# A minibinder against Spt5: side chains at a strand and two helices

The surface covered by the binder consisted of an exposed strand edge, the face of a neighboring helix and a largely nonpolar patch around a second helix. It belonged to the transcription elongation factor Spt5 from Thermoprotei, and the binder was a miniprotein of 70 residues.

Target sequence: MESSSESGGTGTKRVRALPKYVILRTTAGQEVNVALMLEASSQALKSKGIYSIIVPPEIKGYIIIETEGLHIVHRVARDIKHVKGKAMGSLRPDEVERLIKVKPPIEELRPGDIVEIISGPFKGLKASVISVDTQKNLVTLNILEASFKMEATIPADNVRLYKRR

Starting binder sequence: MIVRFRDLDDELLGEEEIPDDDPGILAAVRRFRQSVEPEFPFVIFPAERDEDGDVHFRVFLANGRFRRRR

Here is the predicted structure of the unmutated complex.
């Protein structure tokens, strides 16, 4: 084993320098309770190495934990009800930002842009931007995947840029 | 844009102006955490965007007082 790069074996990098974002599965509807119990458990155990606990709004049954390592999360979560298994994964920061629903500002959209609708009844469809109302945070779209001309005005937060025309 | 951090009672705890580029928002969260120097993890609830495009995080800390410096 090439131990010269990182001899700890607890991940890919030295502790402290690059914490990881991991996913902990919970009973749906108990995400906030589990997050608060994790904080309390970390305090009671005087455990170090958990920095933040993020409750994503759109995903039931999961929370995200910024930590130095999975073993720390497993120790802190051991006796907490509604935890469903071991913490898993290693999310990149950009993946975490998408999960917490921080959208780019509406001014990045322009007429003619192709967007993907990411929320609401048109979720998954592609559309072209007809106009942008930055004051009301609304975008008027031509739905490209309809068999007839269909225009919809929806919140700009419900789309993401797919292709700049 | 401005990233704002509020407690569960909606009290403003801090704010920071950042470039609009992705993924600077998690970096702002980490800088805010460092500025309050908590011993233990703080819980971050979902961000909201307001009408001006600024971001609001709600946060909770055990021993719960963001520094009582008003």
């Amino acid at each position: 084993m090439e131990s010269s790069s990182e001899s700890g074996g607890t991940g890919t990098k030295r502790v402290r320098a690059l914490p990881k974002y991991v996913i902990l599965r919970t009973t749906a509807g108990q995400e906030v309770n589990v997050a608060l119990m994790l904080e309390a458990s970390s305090q009671a155990l005087k455990s170090k190495g958990i920095y933040s606990i993020i409750v994503p709004p759109e995903i039931k049954g999961y929370i995200i934990i910024e930590t130095e390592g999975l073993h720390i999360v497993h120790r802190v979560a051991r006796d907490i009800k509604h935890v469903k298994g071991k913490a898993m994964g290693s999310l990149r920061p950009d993946e975490v930002e998408r999960l917490i629903k921080v959208k780019p500002p509406i001014e990045e959209l322009r007429p003619g842009d192709i967007v993907e609708i990411i929320s609401g009844p048109f979720k998954g469809l592609k559309a072209s931007v007809i106009s942008v109302d930055t004051q009301k945070n609304l975008v008027t779209l031509n739905i490209l995947e309809a068999s007839f001309k269909m225009e919809a005005t929806i919140p700009a937060d419900n789309v993401r840029l797919y292709k700049r025309r | 844009m401005i990233v704002r951090f509020r407690d569960l009672d909606d009290e403003l705890l801090g704010e920071e102006e950042i470039p609009d580029d992705d993924p600077g928002i998690l970096a702002a969260v980490r800088r805010f955490r460092q500025s309050v120097e908590p011993e233990f993890p703080f819980v971050i609830f979902p961000a909201e965007r307001d009408e001006d495009g600024d971001v609001h995080f709600r946060v909770f800390l055990a021993n719960g007082r963001f520094r009582r410096r008003r």

Nothing was measured: all structures and effects on binding described here were computed predictions.

In the starting model, binder residues Phe42 and Ile44 paired through their backbones with target Tyr51, Ile53 and Val55. The binder's first helix set Leu26 against the nonpolar patch, while its Val43, Phe45 and Phe60 covered the target helix running from Val32 to Gln43. Each design was made from the best one so far, called the baseline.

## Design 1: Val55Pro

Val55Pro was predicted to render the binder no more or less sticky toward the target. Position 55, in the binder's fifth strand, made no steady target contact as either residue. Proline removes a backbone hydrogen-bond donor and often disturbs strands, but no cost showed here. The starting sequence remained the baseline.

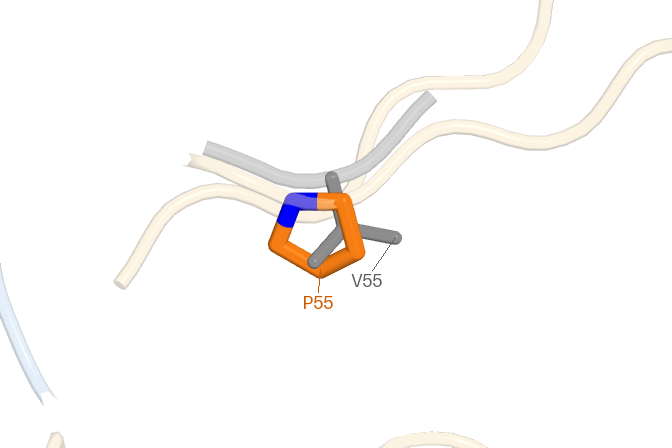
Val55Pro, with no target residue near enough to draw; close-ups show old side chains in gray, new ones in orange and target residues in blue. Here and below, any dashes link polar atoms that lie close in one sampled model; the description keeps to bonds found in a majority of the models.

## Design 2: Arg49Glu

For Arg49Glu, the predicted binding verdict was steady. Arg49, in the binder's fourth strand, had rested against target Val102, which glutamate only grazed. Reversing the charge apparently mattered little, consistent with a position that had no salt bridge to lose. The mutation was not kept.

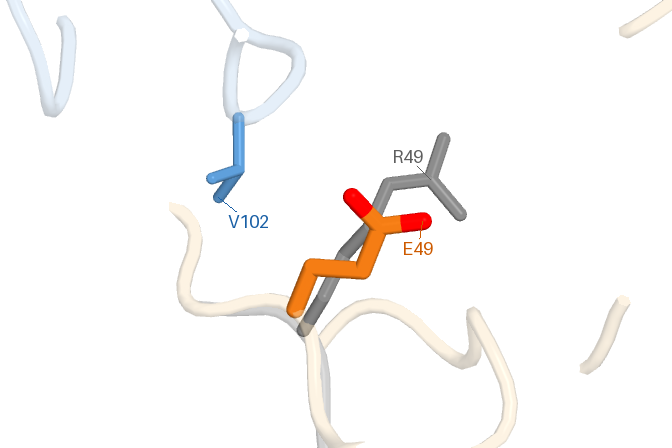
Arg49Glu beside target Val102.

## Design 3: Arg30Tyr, Arg33Pro and Pro41Lys

In comparison to the baseline, the binder carrying Arg30Tyr, Arg33Pro and Pro41Lys showed a loss of predicted affinity. In the binder's first helix, Arg30 had formed a salt bridge with target Glu66, and Arg33 had hydrogen-bonded to the backbone of target Tyr51. Pro41, in a loop, had nestled among target Glu39, Ser42, Ile50 and Ile53.

The variant could not be placed reliably on the target and was discarded. Losing both arginines and putting proline into a helix were plausible causes, but the three mutations could not be separated.

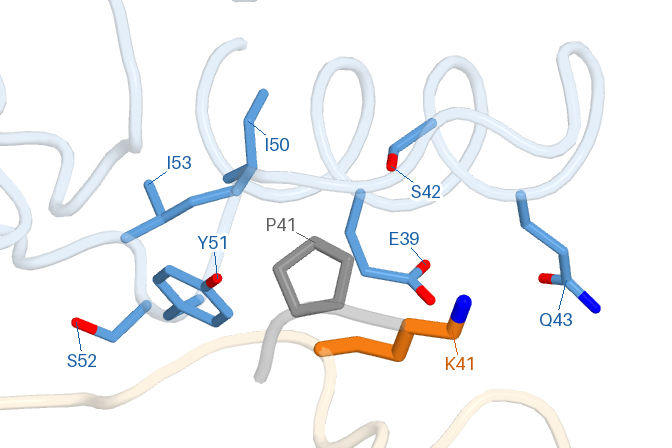
Pro41Lys with target Glu39, Ser42, Ile50 and Ile53.

## Design 4: Pro23Glu, Leu26Asn and Asn63Leu

With Pro23Glu, Leu26Asn and Asn63Leu introduced, predicted affinity fell. The binder's loop residues Pro23 and Asn63 had only brushed target Glu97 and Gln43, respectively, whereas Leu26 had lain against target Tyr21, Pro93, Val96 and Glu97. No dependable binding arrangement emerged. A polar amide would suit that greasy patch poorly, and a new glutamate might repel Glu97, though neither effect was isolated. The baseline stood.

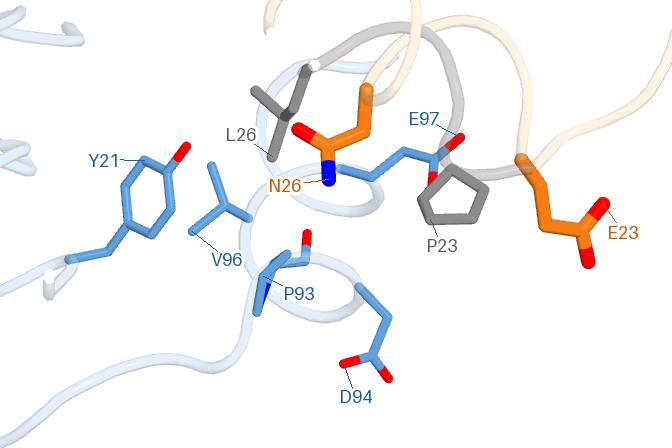
Leu26Asn and Pro23Glu near target Tyr21, Pro93, Val96 and Glu97.

## Design 5: Leu26Lys

Leu26Lys rendered the binder less sticky in the prediction, and it was dropped. The leucine's packing and its backbone hydrogen bond to target Glu97 gave way to an uncertain placement of the binder. Together with the asparagine variant, this suggested that the patch needed a nonpolar side chain: burying a charge is costly, even with a glutamate nearby.

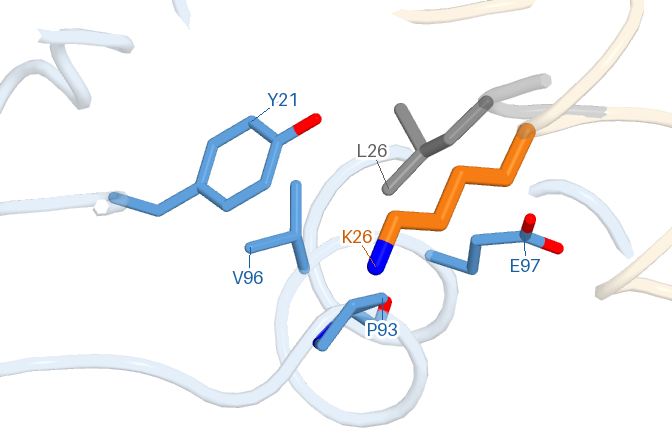
Leu26Lys with target Tyr21, Pro93, Val96 and Glu97.

## Design 6: Arg49Met

The computed binding verdict on Arg49Met was an improvement. Methionine lost the arginine's contact with target Val102 and found no steady partner of its own. Elsewhere, binder Arg33 gained a salt bridge with target Glu66, and binder Val43 reached target Leu36. An uncharged side chain may have suited this region better than arginine or glutamate, but the local contacts did not explain the gain. This design became the baseline.

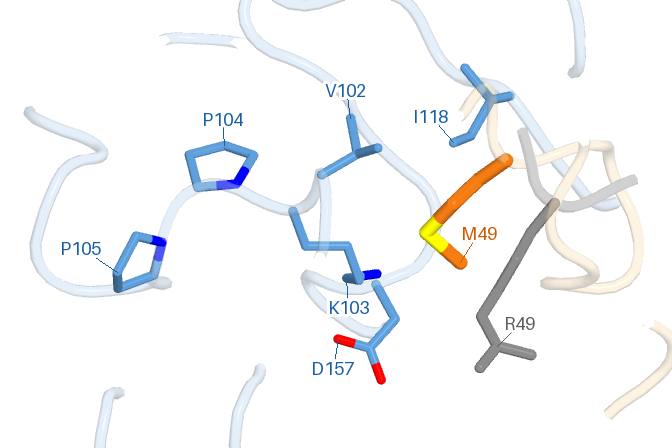
Arg49Met near target Val102, Lys103 and Pro104.

## Design 7: Arg33Tyr

Relative to the new baseline, the binder carrying Arg33Tyr showed a loss of modelled affinity. Arg33 had both leaned on target Tyr51 and paired with target Glu66, while the tyrosine variant yielded no trustworthy complex. A ring can supply packing but no positive charge, so the missing salt bridge was a likely cause. Arginine stayed.

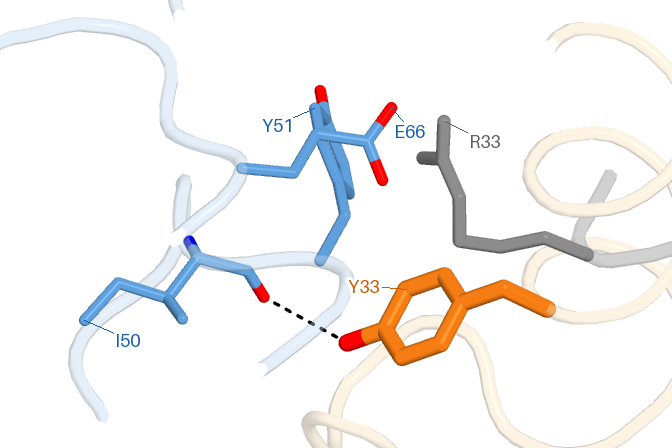
Arg33Tyr with target Ile50, Tyr51 and Glu66.

## Design 8: Asp22Ser, Phe42Tyr and Phe45His

Once Asp22Ser, Phe42Tyr and Phe45His were introduced, expected affinity fell. Serine removed the binder loop's like-charge encounter with target Glu97, but also its salt bridge to target Lys101. Tyr42 touched target Glu39 and Ile50 and hydrogen-bonded to Ser42, in place of the backbone bonds from Phe42 to the target strand. His45 met target Ile54, whereas Phe45 had covered Val32 and Val55.

The binder shifted, apparently trading strand pairing and nonpolar packing for less useful contacts. No single mutation could be blamed, and none was retained.

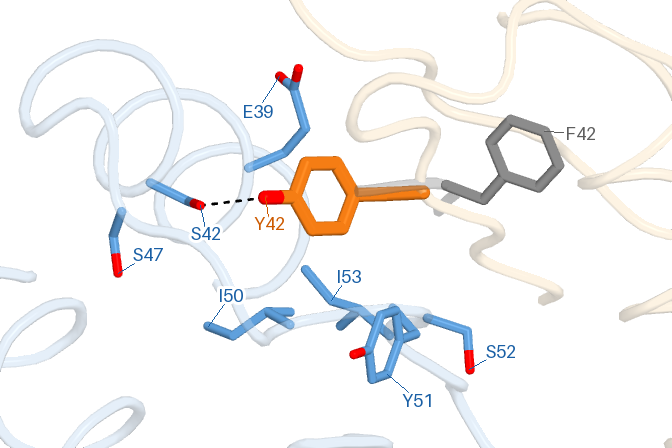
Phe42Tyr among target Glu39, Ser42, Ile50, Tyr51 and Ile53.

## Design 9: Pro41Lys

Pro41Lys alone left the binder about as sticky as before in the model. Proline had packed against target Ser42, Ile50 and Ile53, while lysine merely skimmed Tyr51. The binder moved and lost the backbone bonds of Phe42, but its Ile25 and Met49 reached target Ile100 and Lys101, perhaps compensating. This pointed toward the arginine mutations as the trouble in design 3, although the baselines differed. Proline was kept.

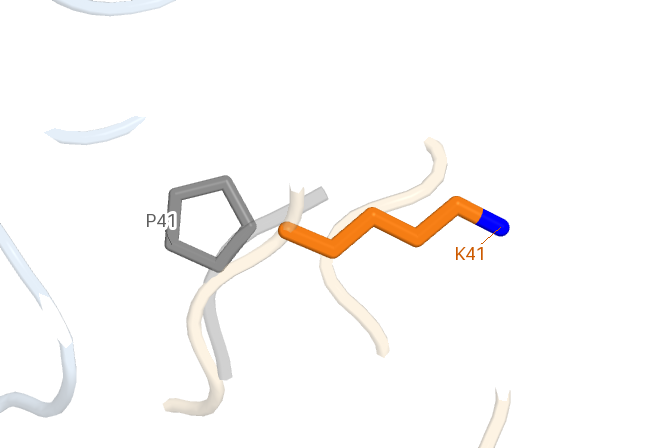
Pro41Lys, with no target residue near enough to draw.

## Design 10: Glu51Trp

For Glu51Trp, the modelled verdict on binding was no change. In a binder loop, glutamate had scarcely reached target Ser119, and tryptophan settled against target Leu161. Meanwhile, binder Arg33 exchanged its salt bridge for a hydrogen bond to the backbone of target Tyr51. The added nonpolar contact brought no evident net benefit, and the baseline stood.

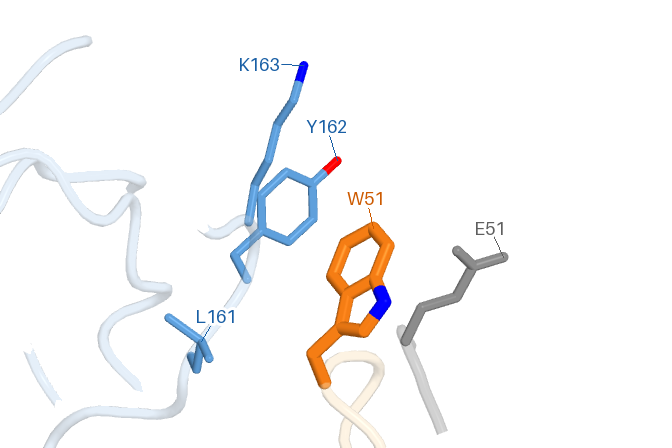
Glu51Trp beside target Leu161, Tyr162 and Lys163.

## Design 11: Asp50Asn

Compared with the baseline, the binder carrying Asp50Asn showed a gain in predicted affinity. Asp50, in the binder's fourth strand, had lacked a steady partner, whereas asparagine hydrogen-bonded to target Glu108. An amide keeps roughly the shape of aspartate while replacing its negative charge with a hydrogen-bond donor, which probably suited this acidic neighbor. The binder also shifted, bringing Phe42 against target Ser52 and loosening contacts with target Pro57 and Leu36. Asn50 joined Met49 in the baseline.

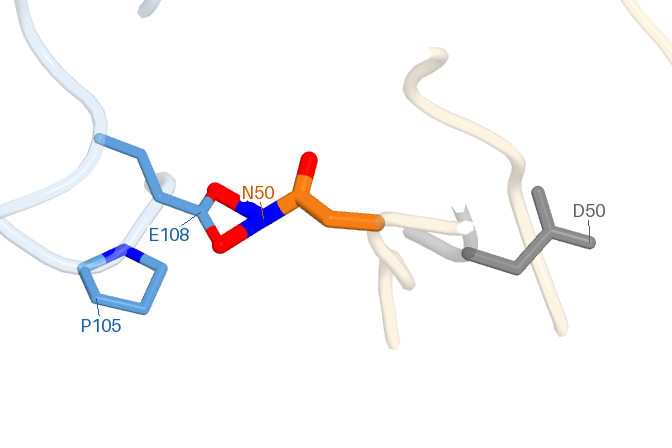
Asp50Asn with target Pro105 and Glu108.

## Design 12: Phe45Tyr, Val55Ile and Leu61Ile

With Phe45Tyr, Val55Ile and Leu61Ile introduced, computed affinity fell steeply. Tyr45 kept the phenylalanine's contacts with target Val32 and Val55. Binder position 55 gave up packing against target Leu161 for a glancing contact with Lys101, and loop position 61, previously without a steady partner, just reached target Glu39. The binder shifted and lost the Arg33 salt bridge, while gaining some contacts elsewhere. These changes did not clearly account for so large a loss, and the set was discarded.

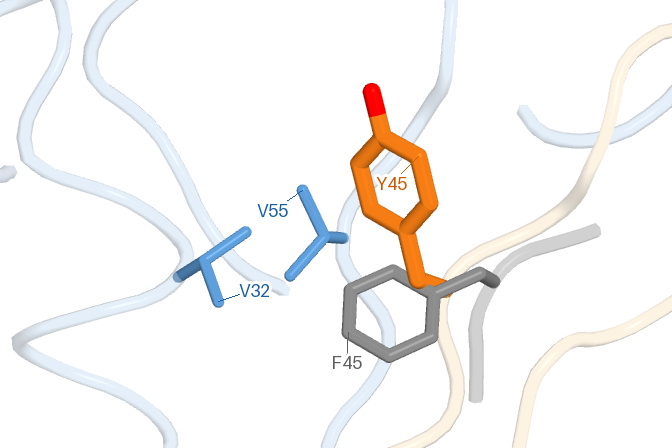
Phe45Tyr against target Val32 and Val55.

## Design 13: Phe42Val, Ala47Pro and Ala62Arg

Phe42Val, Ala47Pro and Ala62Arg together were predicted to render the binder far stickier. Val42 gave up contact with target Ser52 but preserved the backbone bonds to Tyr51 and Ile53, in keeping with valine's preference for strands. In the binder's loops, Ala47 and Ala62 had barely reached target Val102 and Leu36. Pro47 now packed against target Pro57 and Val102, and Arg62 lay along target Glu39 and Gln43, forming a salt bridge with the glutamate.

The binder shifted, and its Leu26 reached target Ile100. Fuller packing and the new charge pair probably helped, though credit could not be divided. All three mutations entered the baseline.

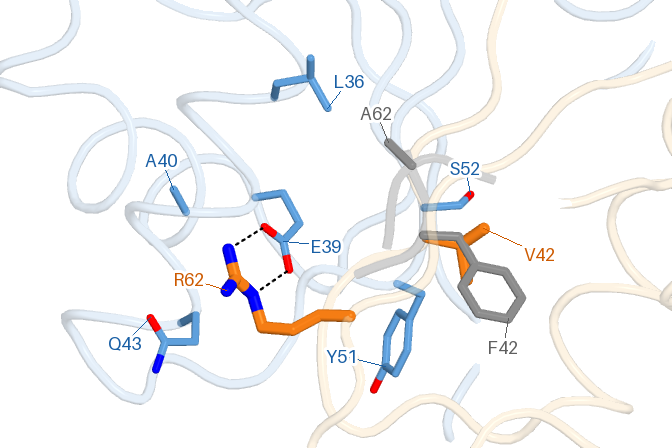
Phe42Val and Ala62Arg with target Glu39, Gln43, Tyr51 and Ser52.

## Design 14: Phe40Gln

The predicted verdict for Phe40Gln was steady binding. The binder's loop phenylalanine had rested on target Gln43, while glutamine only brushed Gln43, Ile50 and Tyr51. Binder Glu39 gained a salt bridge with target Arg16 and packing against Tyr51, possibly offsetting the loss. The ring seemed dispensable, but the baseline was unchanged.

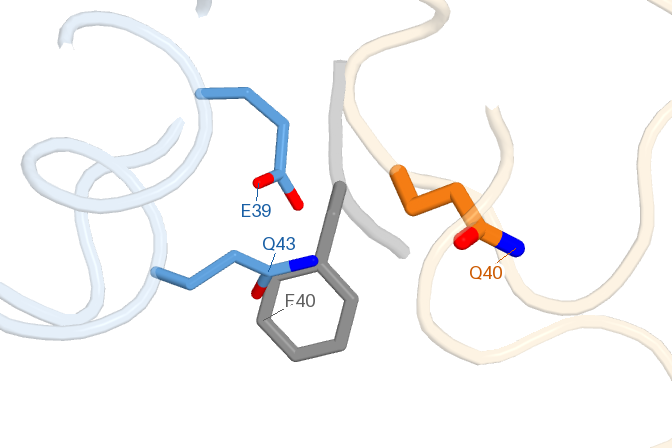
Phe40Gln beside target Glu39 and Gln43.

## Design 15: Phe45Tyr

Against the baseline, the binder carrying only Phe45Tyr showed a large loss of predicted affinity. Phenylalanine had packed against target Val32 and Leu36, and tyrosine retained only Val32. The added hydroxyl probably fitted poorly on a nonpolar surface with no hydrogen-bond partner. This made Tyr45 the likely culprit in design 12 and was consistent with the setback involving histidine in design 8. Phenylalanine stayed.

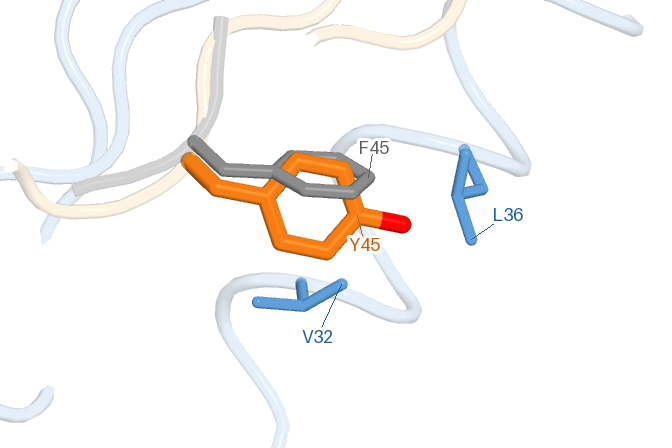
Phe45Tyr with target Val32 and Leu36.

## Design 16: Val55Ile

With Val55Ile introduced, modelled affinity held steady. The longer binder side chain packed against target Val102, which valine had hardly touched, but gave no evident advantage. As with proline earlier, the position appeared tolerant, and the mutation was not adopted.

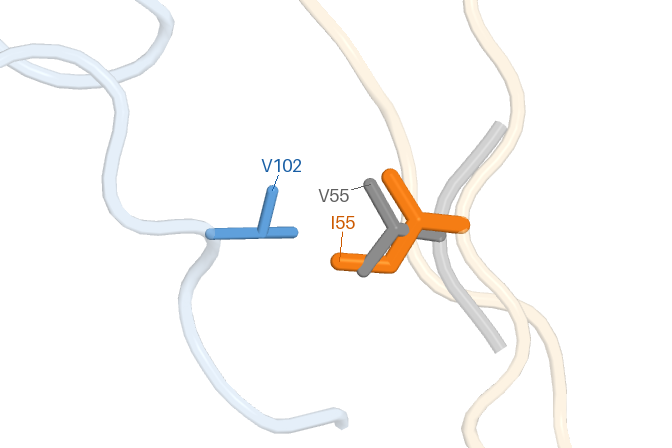
Val55Ile beside target Val102.

## What the predictions favored

Design 13 was the best overall, with far stronger predicted binding than the start and a confidently modelled interface. It carried Phe42Val, Ala47Pro, Arg49Met, Asp50Asn and Ala62Arg.

Final binder sequence: MIVRFRDLDDELLGEEEIPDDDPGILAAVRRFRQSVEPEFPVVIFPPEMNEDGDVHFRVFLRNGRFRRRR

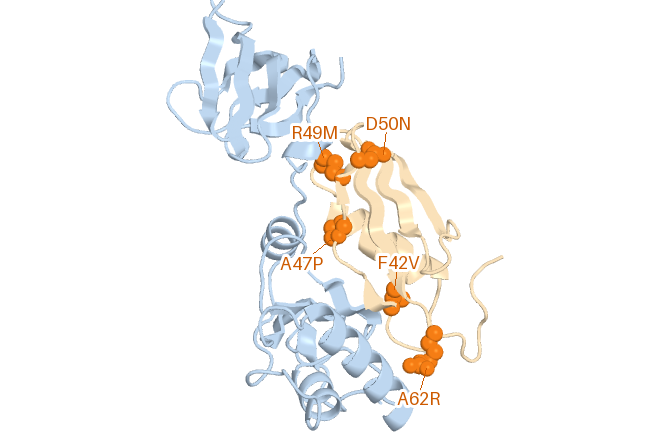
The final complex, with the target in pale blue, the binder in pale orange and side chains differing from the start as orange spheres.

The predictions favored a binder that paired with the target strand through the backbones of positions 42 and 44, with nonpolar anchors on either side: Leu26 against target Tyr21, Pro93, Val96 and Ile100, and Phe45 against target Val32 and Leu36. Arginines at binder positions 33 and 62 complemented target Glu66 and Glu39, although Arg62 was favored only together with Val42 and Pro47.

Uncharged residues were preferred at binder positions 49 and 50. In the final model Met49 packed against target Val102 and Pro104, while the hydrogen bond from Asn50 was no longer evident. Binder positions 40, 41, 51 and 55 tolerated the replacements tried singly. The changes to avoid were a polar or charged side chain at position 26, loss of the positive charge at 33 and a polar ring at 45, where even one added hydroxyl carried a large predicted cost.